# Designing a minibinder against HrpV

The target is the type III secretion protein HrpV from Pseudomonas.

Target sequence: MKQVSQKLAFYEHVAAERSAVWPVASGVTFVSRREHQDWGIALHVESLAMSPEQLRNALERRFVESDRYSDYFLFLNVQQDFVVWHASPDVEGVGDSLDDICREQLQLAGLGHLQS

Starting binder sequence: MRVIRLDDPEWDDLQDIGRIGDEVREEYGLEEESIIVVGPVPLGGRPRYLLSLVTRDNVYPLPVPDERIAEMSDEEIEEIMEEYLERFRRRRRR

Structure prediction before any mutation:
């Protein structure tokens, strides 16, 4: 899996449906990968990078703002990492759409300060 | 899919949900199917119910209002989870 250091390189991998890893902070990584039959973006947050309160708040946001986050899916993997998943969009012009997705994933996880 | 209802009041955070997922995998052996665990959890300073789909690899939490869970059959809960996962995976049809 290729590690990239810039978001445009990451978006190119997502659009091409190629695996990539984009670390954006300690324990916080965007992953371009397939989930079942769909390609998409997974925001991975290691268990040590989030407090239990932050995890509860992310779940609460997903519940309360369900219209905003309806296509964002939360889960815990076997390492107990927190994952926010969104399938890649179907249409060209994906740069702006992918930027919106990554921004929303960070905001849902309470990590909106990492957007710059 | 099967529904298990827990009345354990110790569902305090997502780490407890992960631990319960591990326990479910060990007890039921989820090699071929998924299990939905329904239990109370405090969200927003009040008790609510959380539907957690436990698979071999993941736990998928979905909070629901208390009154919905109290009135729902196991089959209705299964339908909610299937619709959630269908959106998530985009490849399943009902």
């Amino acid at each position: 899996m290729k590690q990239v250091s810039q978001k445009l390189a990451f978006y190119e991998h997502v659009a091409a449906e190629r695996s990539a890893v984009w670390p954006v902070a300690s324990g916080v990584t965007f992953v371009s990968r397939r989930e079942h039959q769909d390609w998409g973006i997974a925001l991975h947050v290691e268990s040590l990078a989030m407090s239990p309160e932050q995890l509860r708040n992310a779940l609460e946001r997903r519940f309360v703002e369900s219209d905003r986050y309806s296509d964002y899916f939360l889960f815990l993997n076997v390492q107990q990492d927190f994952v926010v998943w969104h399938a890649s969009p179907d249409v060209e012009g994906v740069g702006d759409s992918l930027d919106d997705i990554c921004r929303e994933q960070l905001q849902l996880a309470g990590l909106g300060h990492l957007q710059s | 899919m099967r529904v298990i209802r827990l009345d354990d009041p110790e569902w305090d955070d997502l780490q407890d949900i992960g631990r319960i997922g591990d326990e479910v995998r060990e007890e039921y052996g989820l090699e071929e199917e998924s299990i939905i665990v329904v239990g109370p959890v405090p969200l927003g300073g009040r008790p609510r119910y959380l539907l957690s789909l436990v698979t071999r690899d993941n736990v998928y939490p979905l909070p629901v209002p208390d009154e919905r869970i109290a009135e729902m059959s196991d089959e209705e809960i299964e339908e909610i989870m299937e619709e959630y996962l269908e959106r998530f995976r985009r490849r399943r049809r009902r």

Every structure and every effect on binding described here is predicted by computation, not measured.

## 1. V59Y and R87M

Binder V59, on a strand, shares a backbone hydrogen bond with target L76. Binder R87, on a helix, lies against target F73 and hydrogen-bonds to the backbone of target S70.

Replacing them with tyrosine and methionine is expected to reduce affinity greatly. No reliable complex emerges, so there are no new contacts to inspect, and either replacement could be responsible. The starting design remains the current lead.

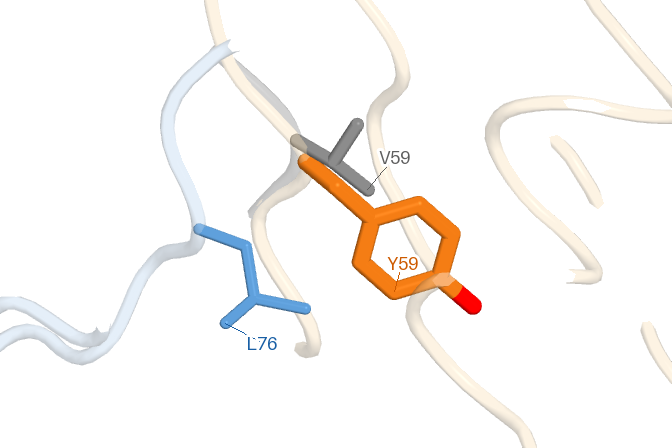
Binder V59Y beside target L76, with the old side chain gray, the new one orange and the target blue. Here and below, any dashes link polar atoms that lie close in one sampled model; the discussion ignores those that don't recur across predictions.

## 2. Y60F

Binder Y60 rests against target F75. Phenylalanine keeps its ring and removes only the hydroxyl.

Computed binding goes down, and the replacement is dropped. F60 still meets target F75, so the hydroxyl may contribute something beyond ring packing, although no hydrogen-bond partner is evident.

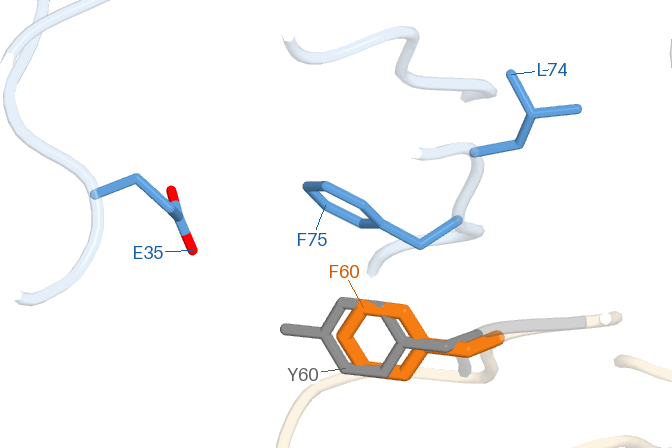
Binder Y60F with target E35, L74 and F75.

## 3. R87L

Leucine replaces binder R87, the helix residue that touches target F73 and bonds to the target's S70 backbone.

This is expected to hurt badly, and R87 stays. The binder can no longer be placed with confidence. Leucine is shorter, branched and uncharged, so the loss may reflect arginine's reach, its polar tip or both.

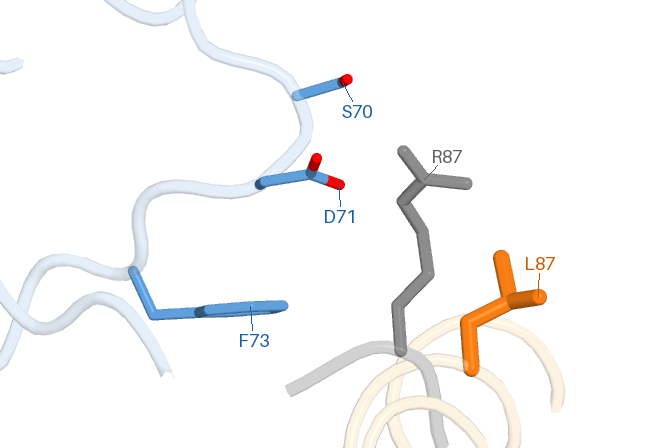
Binder R87L with target S70, D71 and F73.

## 4. D13F and P61V

Binder D13, in a loop, touches target P52, while binder P61, on the strand that carries V59, touches target L59.

Computed binding hardly moves, and neither replacement is kept. F13 finds no lasting partner. V61 retains target L59 and adds a backbone hydrogen bond with target L74, plausibly because valine has the amide hydrogen that proline lacks. However, binder P63 loses target L59, so the gains and losses may cancel.

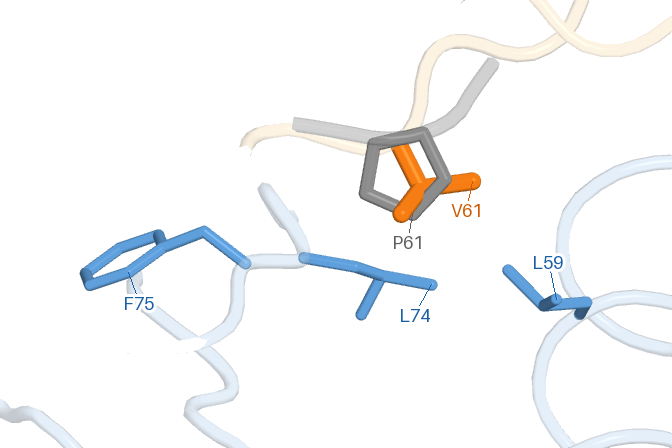
Binder P61V with target L59, L74 and F75.

## 5. L50H and R87A

Binder L50 is a strand residue with no persistent target contact. It becomes histidine, while binder R87, the partner of target S70 and F73, shrinks to alanine.

The pair is expected to reduce affinity and is set aside. H50 only grazes target L59, A87 only grazes target F73, and binder G44 loses its backbone hydrogen bond to target E60. Removing arginine's contacts is a plausible cost, but the histidine may also contribute.

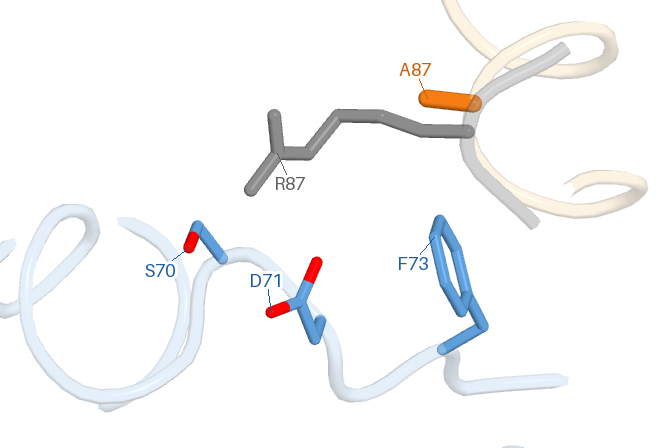
Binder R87A with target S70, D71 and F73.

## 6. R48Q

Binder R48 extends from a strand to lie against F63 on a target helix. Glutamine is shorter and neutral.

Computed binding goes down sharply, so the current lead stands. With no dependable complex, the cause is uncertain. Arginine's long, charged side chain can sit favorably against an aromatic ring, and glutamine may be a poor substitute in that role.

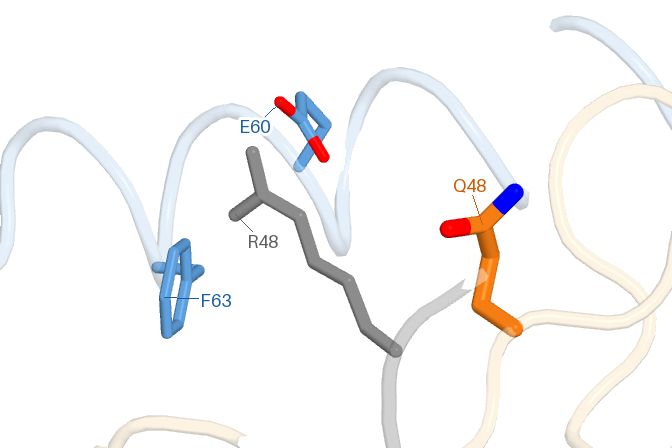
Binder R48Q, overlaid on the earlier design's pose, with target E60 and F63.

## 7. D22L and Y60I

Binder D22, on the first helix, hydrogen-bonds to target Q80, and binder Y60 contacts target F75. Both become aliphatic residues.

The design is expected to hurt binding severely and is discarded. It yields no trustworthy bound arrangement. Leucine cannot make aspartate's side-chain hydrogen bond, and isoleucine has no ring to offer target F75, but these possible costs cannot be separated.

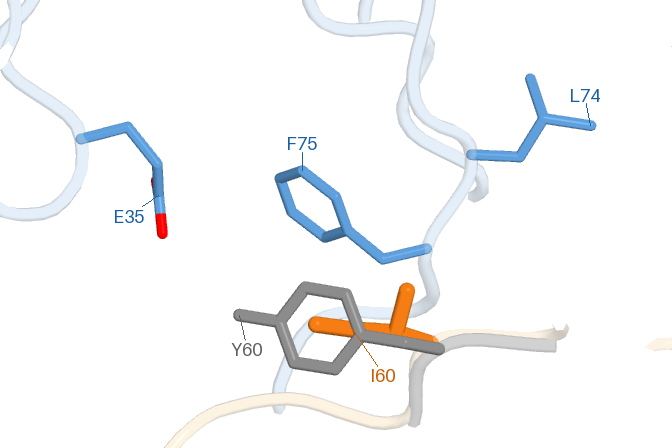
Binder Y60I with target E35, L74 and F75.

## 8. N58Q and F88S

Binder N58 touches target F75 from the strand. Binder F88 reaches from a helix into a patch formed by target E35, F73, F75 and W85.

Together these replacements are expected to reduce affinity greatly, and neither is carried forward. The complex is too uncertain to read. A small polar serine would probably cover the aromatic patch poorly, though lengthening residue 58 could matter as well.

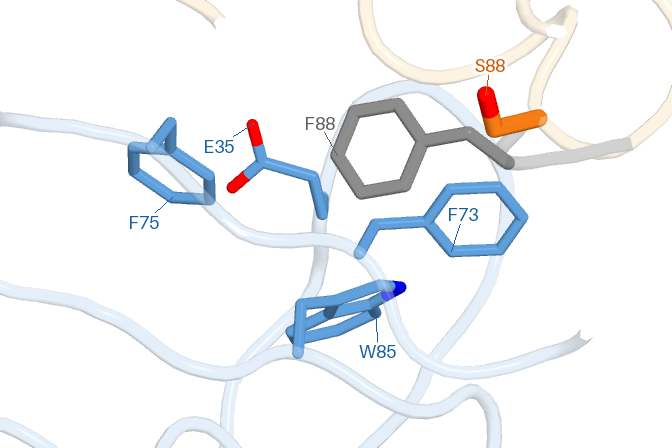
Binder F88S with target E35, F73, F75 and W85.

## 9. N58S

This design changes only binder N58, next to target F75, to the smaller serine.

Computed binding goes down steeply, and N58 is retained. No convincing placement of the binder remains. Since serine is also polar, polarity alone seems insufficient here, and the size and shape of asparagine may be what fits.

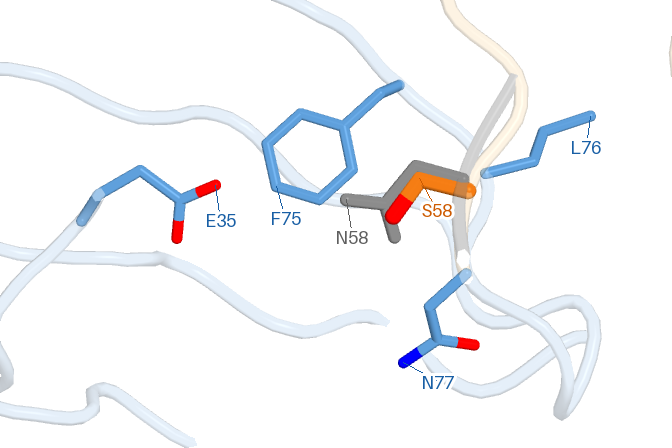
Binder N58S with target E35, F75, L76 and N77.

## 10. Y60I and R91T

Isoleucine replaces binder Y60, the neighbor of target F75. Threonine replaces binder R91, which brushes target Q37 and D38 from the tail.

The combination is expected to hurt greatly and is not adopted. Its contacts cannot be assigned reliably. Y60I is shared with design 7, which casts suspicion on losing the ring, but neither design tests it alone.

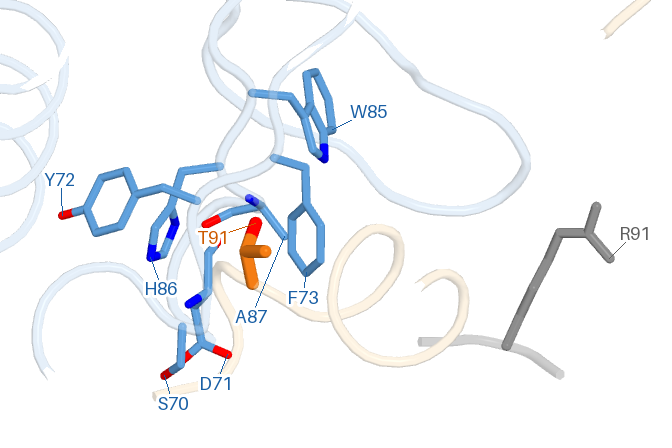
Binder R91T, overlaid on the earlier design's pose, with target residues including S70, F73 and W85.

## 11. V59F

Binder V59, whose backbone pairs with target L76, becomes phenylalanine.

This single replacement is expected to reduce affinity drastically, so valine stays. No well-defined complex is predicted. Even a backbone contact can depend on the side chain: valine favors strand geometry, and a large ring may crowd the pairing. That reading also fits the tyrosine in design 1.

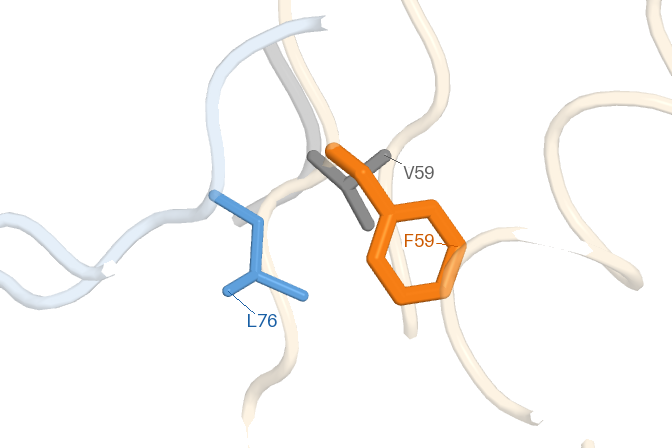
Binder V59F with target L76.

## 12. V59F and R91L

Phenylalanine again replaces binder V59 opposite target L76, now with leucine in place of binder R91, which lightly touches target Q37 and D38.

Computed binding goes far down, leaving the current lead unchanged. The binder again has no dependable position. V59F was enough to do this alone, so the design shows only that R91L does not rescue it.

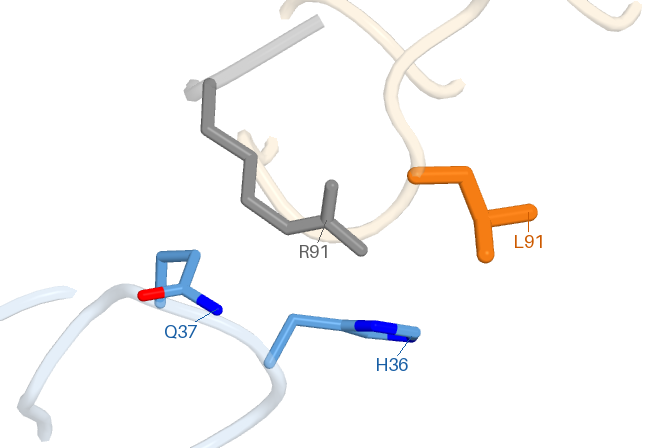
Binder R91L, overlaid on the earlier design's pose, with target H36 and Q37.

## 13. R89Q

Binder R89, just past the last helix, leans on H36 in a target loop. Glutamine removes its charge.

Affinity is expected to stay about the same, and the current lead keeps R89. Q89 still touches target H36, suggesting that this contact does not require a positive charge.

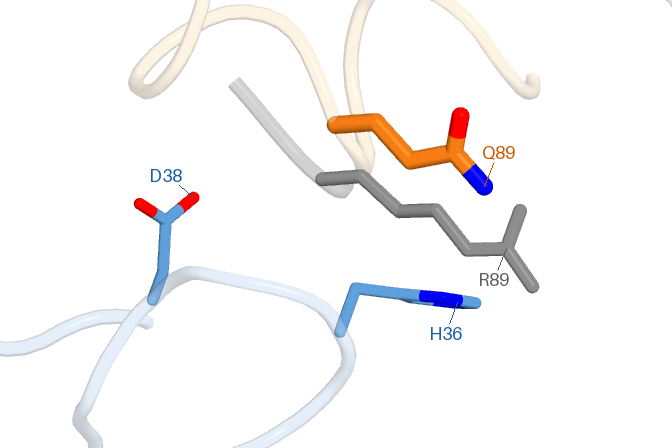
Binder R89Q with target H36 and D38.

## 14. D57E

Binder D57, in the loop entering the pairing strand, makes a backbone hydrogen bond with target V78. Glutamate keeps the charge and adds one methylene.

Computed binding goes up, and this design becomes the current lead. E57 makes the same backbone bond, while binder P63 loses its contact with target L59. These contacts do not explain the improvement.

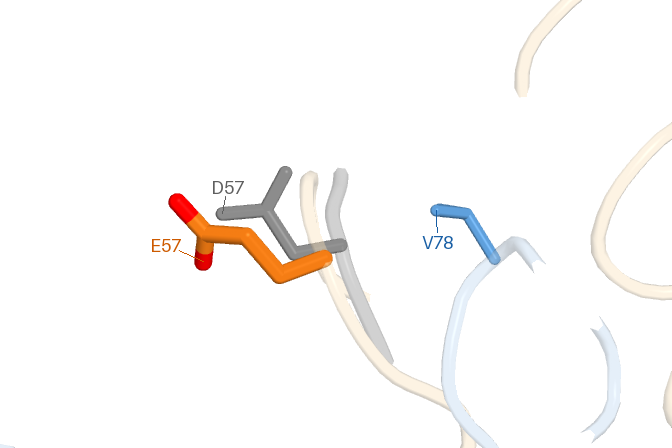
Binder D57E with target V78.

## 15. Y60H

In the current lead, which now carries E57, binder Y60 still lies against target F75. Histidine offers a smaller, polar ring.

Computed binding is essentially level, and Y60 is kept. H60 holds the contact with target F75, while target F63 gains binder P65 and loses binder L62 and Y84. Given the earlier phenylalanine and isoleucine designs, this position may prefer a ring that bears a polar group.

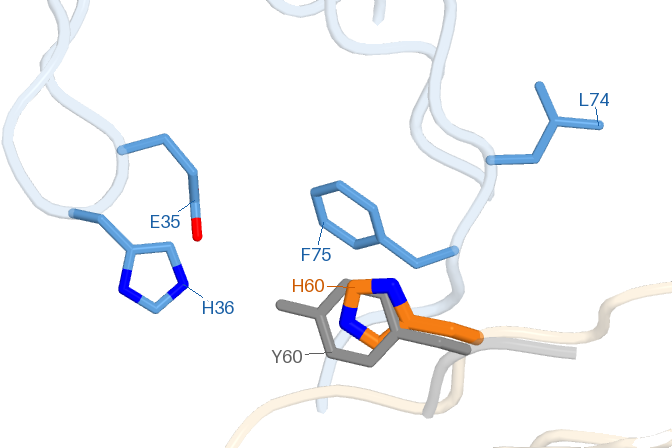
Binder Y60H with target E35, H36, L74 and F75.

## 16. D12L and F88M

Binder D12, in a loop, has no stable target contact in the current lead. Binder F88 sits against target E35, H36, F73, F75 and W85.

The pair is expected to enhance affinity greatly, and both replacements join E57 in the current lead. M88 touches the same five target residues, L12 grazes target R56, and the backbone of binder P42 gains a hydrogen bond to that arginine. Flexible methionine may fit the aromatic patch better, or leucine may help settle the region near target R56. Neither is tested alone, so the credit cannot be assigned.

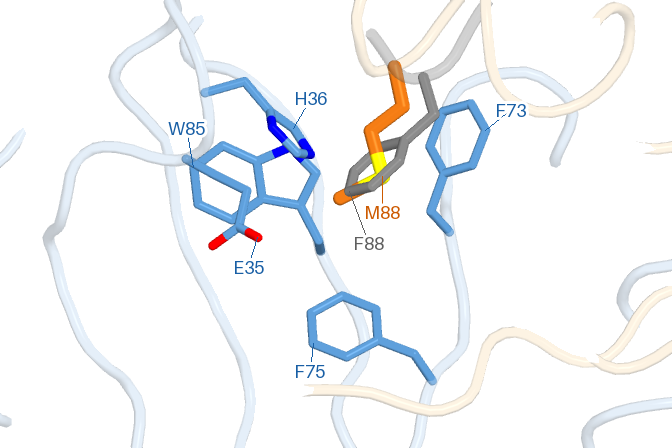
Binder F88M with target E35, H36, F73, F75 and W85.

## 17. V64D

Binder V64, at the end of the pairing strand, has no consistent contact with the target. Aspartate puts a negative charge there.

This is expected to hurt severely, and the current lead stands. D64 skims target R62, F63 and S66. Binder L14, P42 and P63 gain packing against target L76, R56 and R62, respectively. However, binder Q15 leaves target P52, and the hydrogen bonds from binder D22 to target Q80 and from binder P42 to target R56 disappear. Aspartate suits strands poorly and may shift how the whole binder sits.

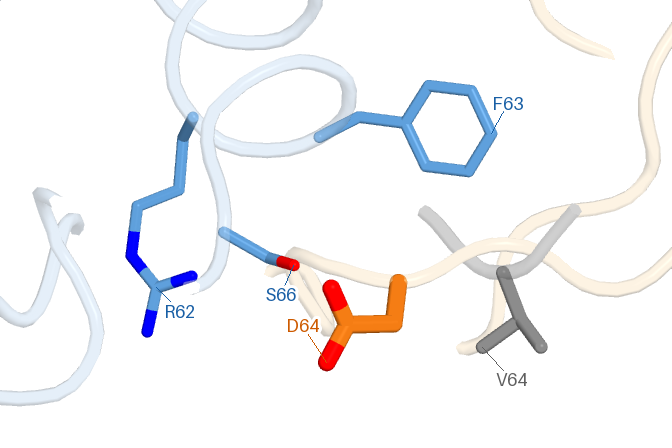
Binder V64D with target R62, F63 and S66, the old binder overlaid on the new pose.

## 18. D66V

Binder D66, a loop residue without a regular target partner, becomes hydrophobic valine.

The replacement is expected neither to help nor to hurt, and is not kept. V66 also stays clear of the target, although binder R91 loses its contact with target Q37. Position 66 probably lies too far from the interface to matter much.

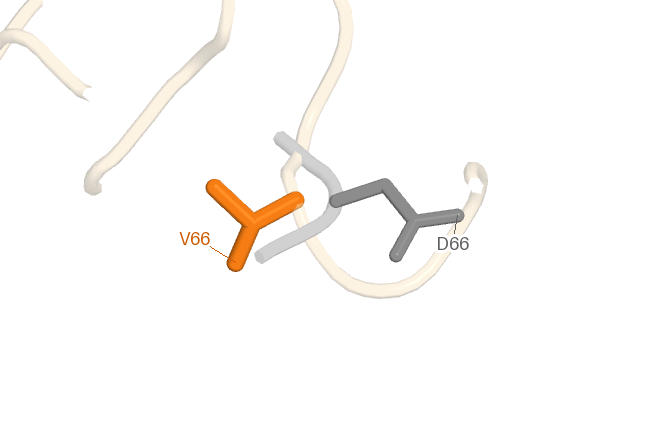
Binder D66V, with no target residue near enough to draw.

## 19. R48Q and L62F

In the current lead, binder R48 only brushes target F63 and V64, while binder L62, on the pairing strand, rests against target F63.

Computed binding goes down, and both replacements are dropped. F62 keeps target F63, Q48 has no lasting contact, and binder G18 gains a backbone hydrogen bond to target Q80. Binder M88 loses target F75 and W85, and binder R91 loses target Q37. Poorer coverage of the aromatic patch may explain the decline. R48Q is suspect after design 6, but the effect of L62F is not isolated.

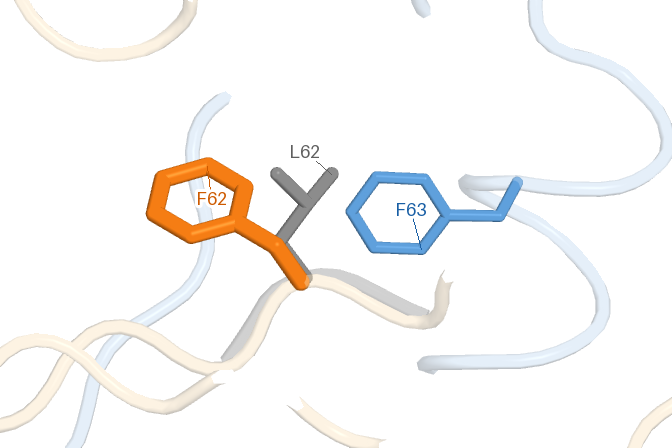
Binder L62F with target F63.

## The resulting binder

The best design overall is design 16, which carries D12L, D57E and F88M. Its computed binding is far better than that of the starting design, and its interface is predicted with confidence.

Final binder sequence: MRVIRLDDPEWLDLQDIGRIGDEVREEYGLEEESIIVVGPVPLGGRPRYLLSLVTRENVYPLPVPDERIAEMSDEEIEEIMEEYLERMRRRRRR

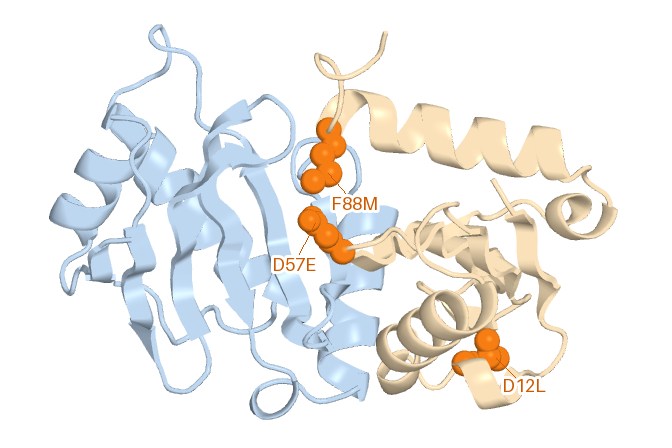
The final complex, with the target pale blue, the binder pale orange and the side chains that differ from the start as orange spheres.

## What HrpV wants from a binder

The predictions favor a binder strand that pairs with the target backbone, through binder E57 with target V78 and binder V59 with target L76. Along this stretch of the binder they prefer glutamate to aspartate at 57, asparagine at 58, compact valine at 59, and a ring with a polar group, tyrosine or histidine, at 60.

They also favor covering the target's aromatic residues. Binder position 88 appears to suit a sizeable hydrophobic side chain against target F73, F75 and W85, and the best design pairs methionine there with leucine at 12. Arginine is preferred at binder position 87, beside target F73, and at 48, near target F63. Binder L62, P63 and Y84 also cover target F63, and binder L14 lies against target L55, R56 and L59. Hydrogen bonds from binder D22, P42 and G44 to target Q80, R56 and E60, respectively, add to the modelled interface, though none is tested alone.

Binder positions 66 and 89 tolerate the replacements tried. The predictions argue against a bulky ring at binder position 59, serine at 58, phenylalanine at 60, glutamine at 48 and leucine at 87. They also disfavor aspartate at 64, even though the valine it replaces makes no lasting contact with the target.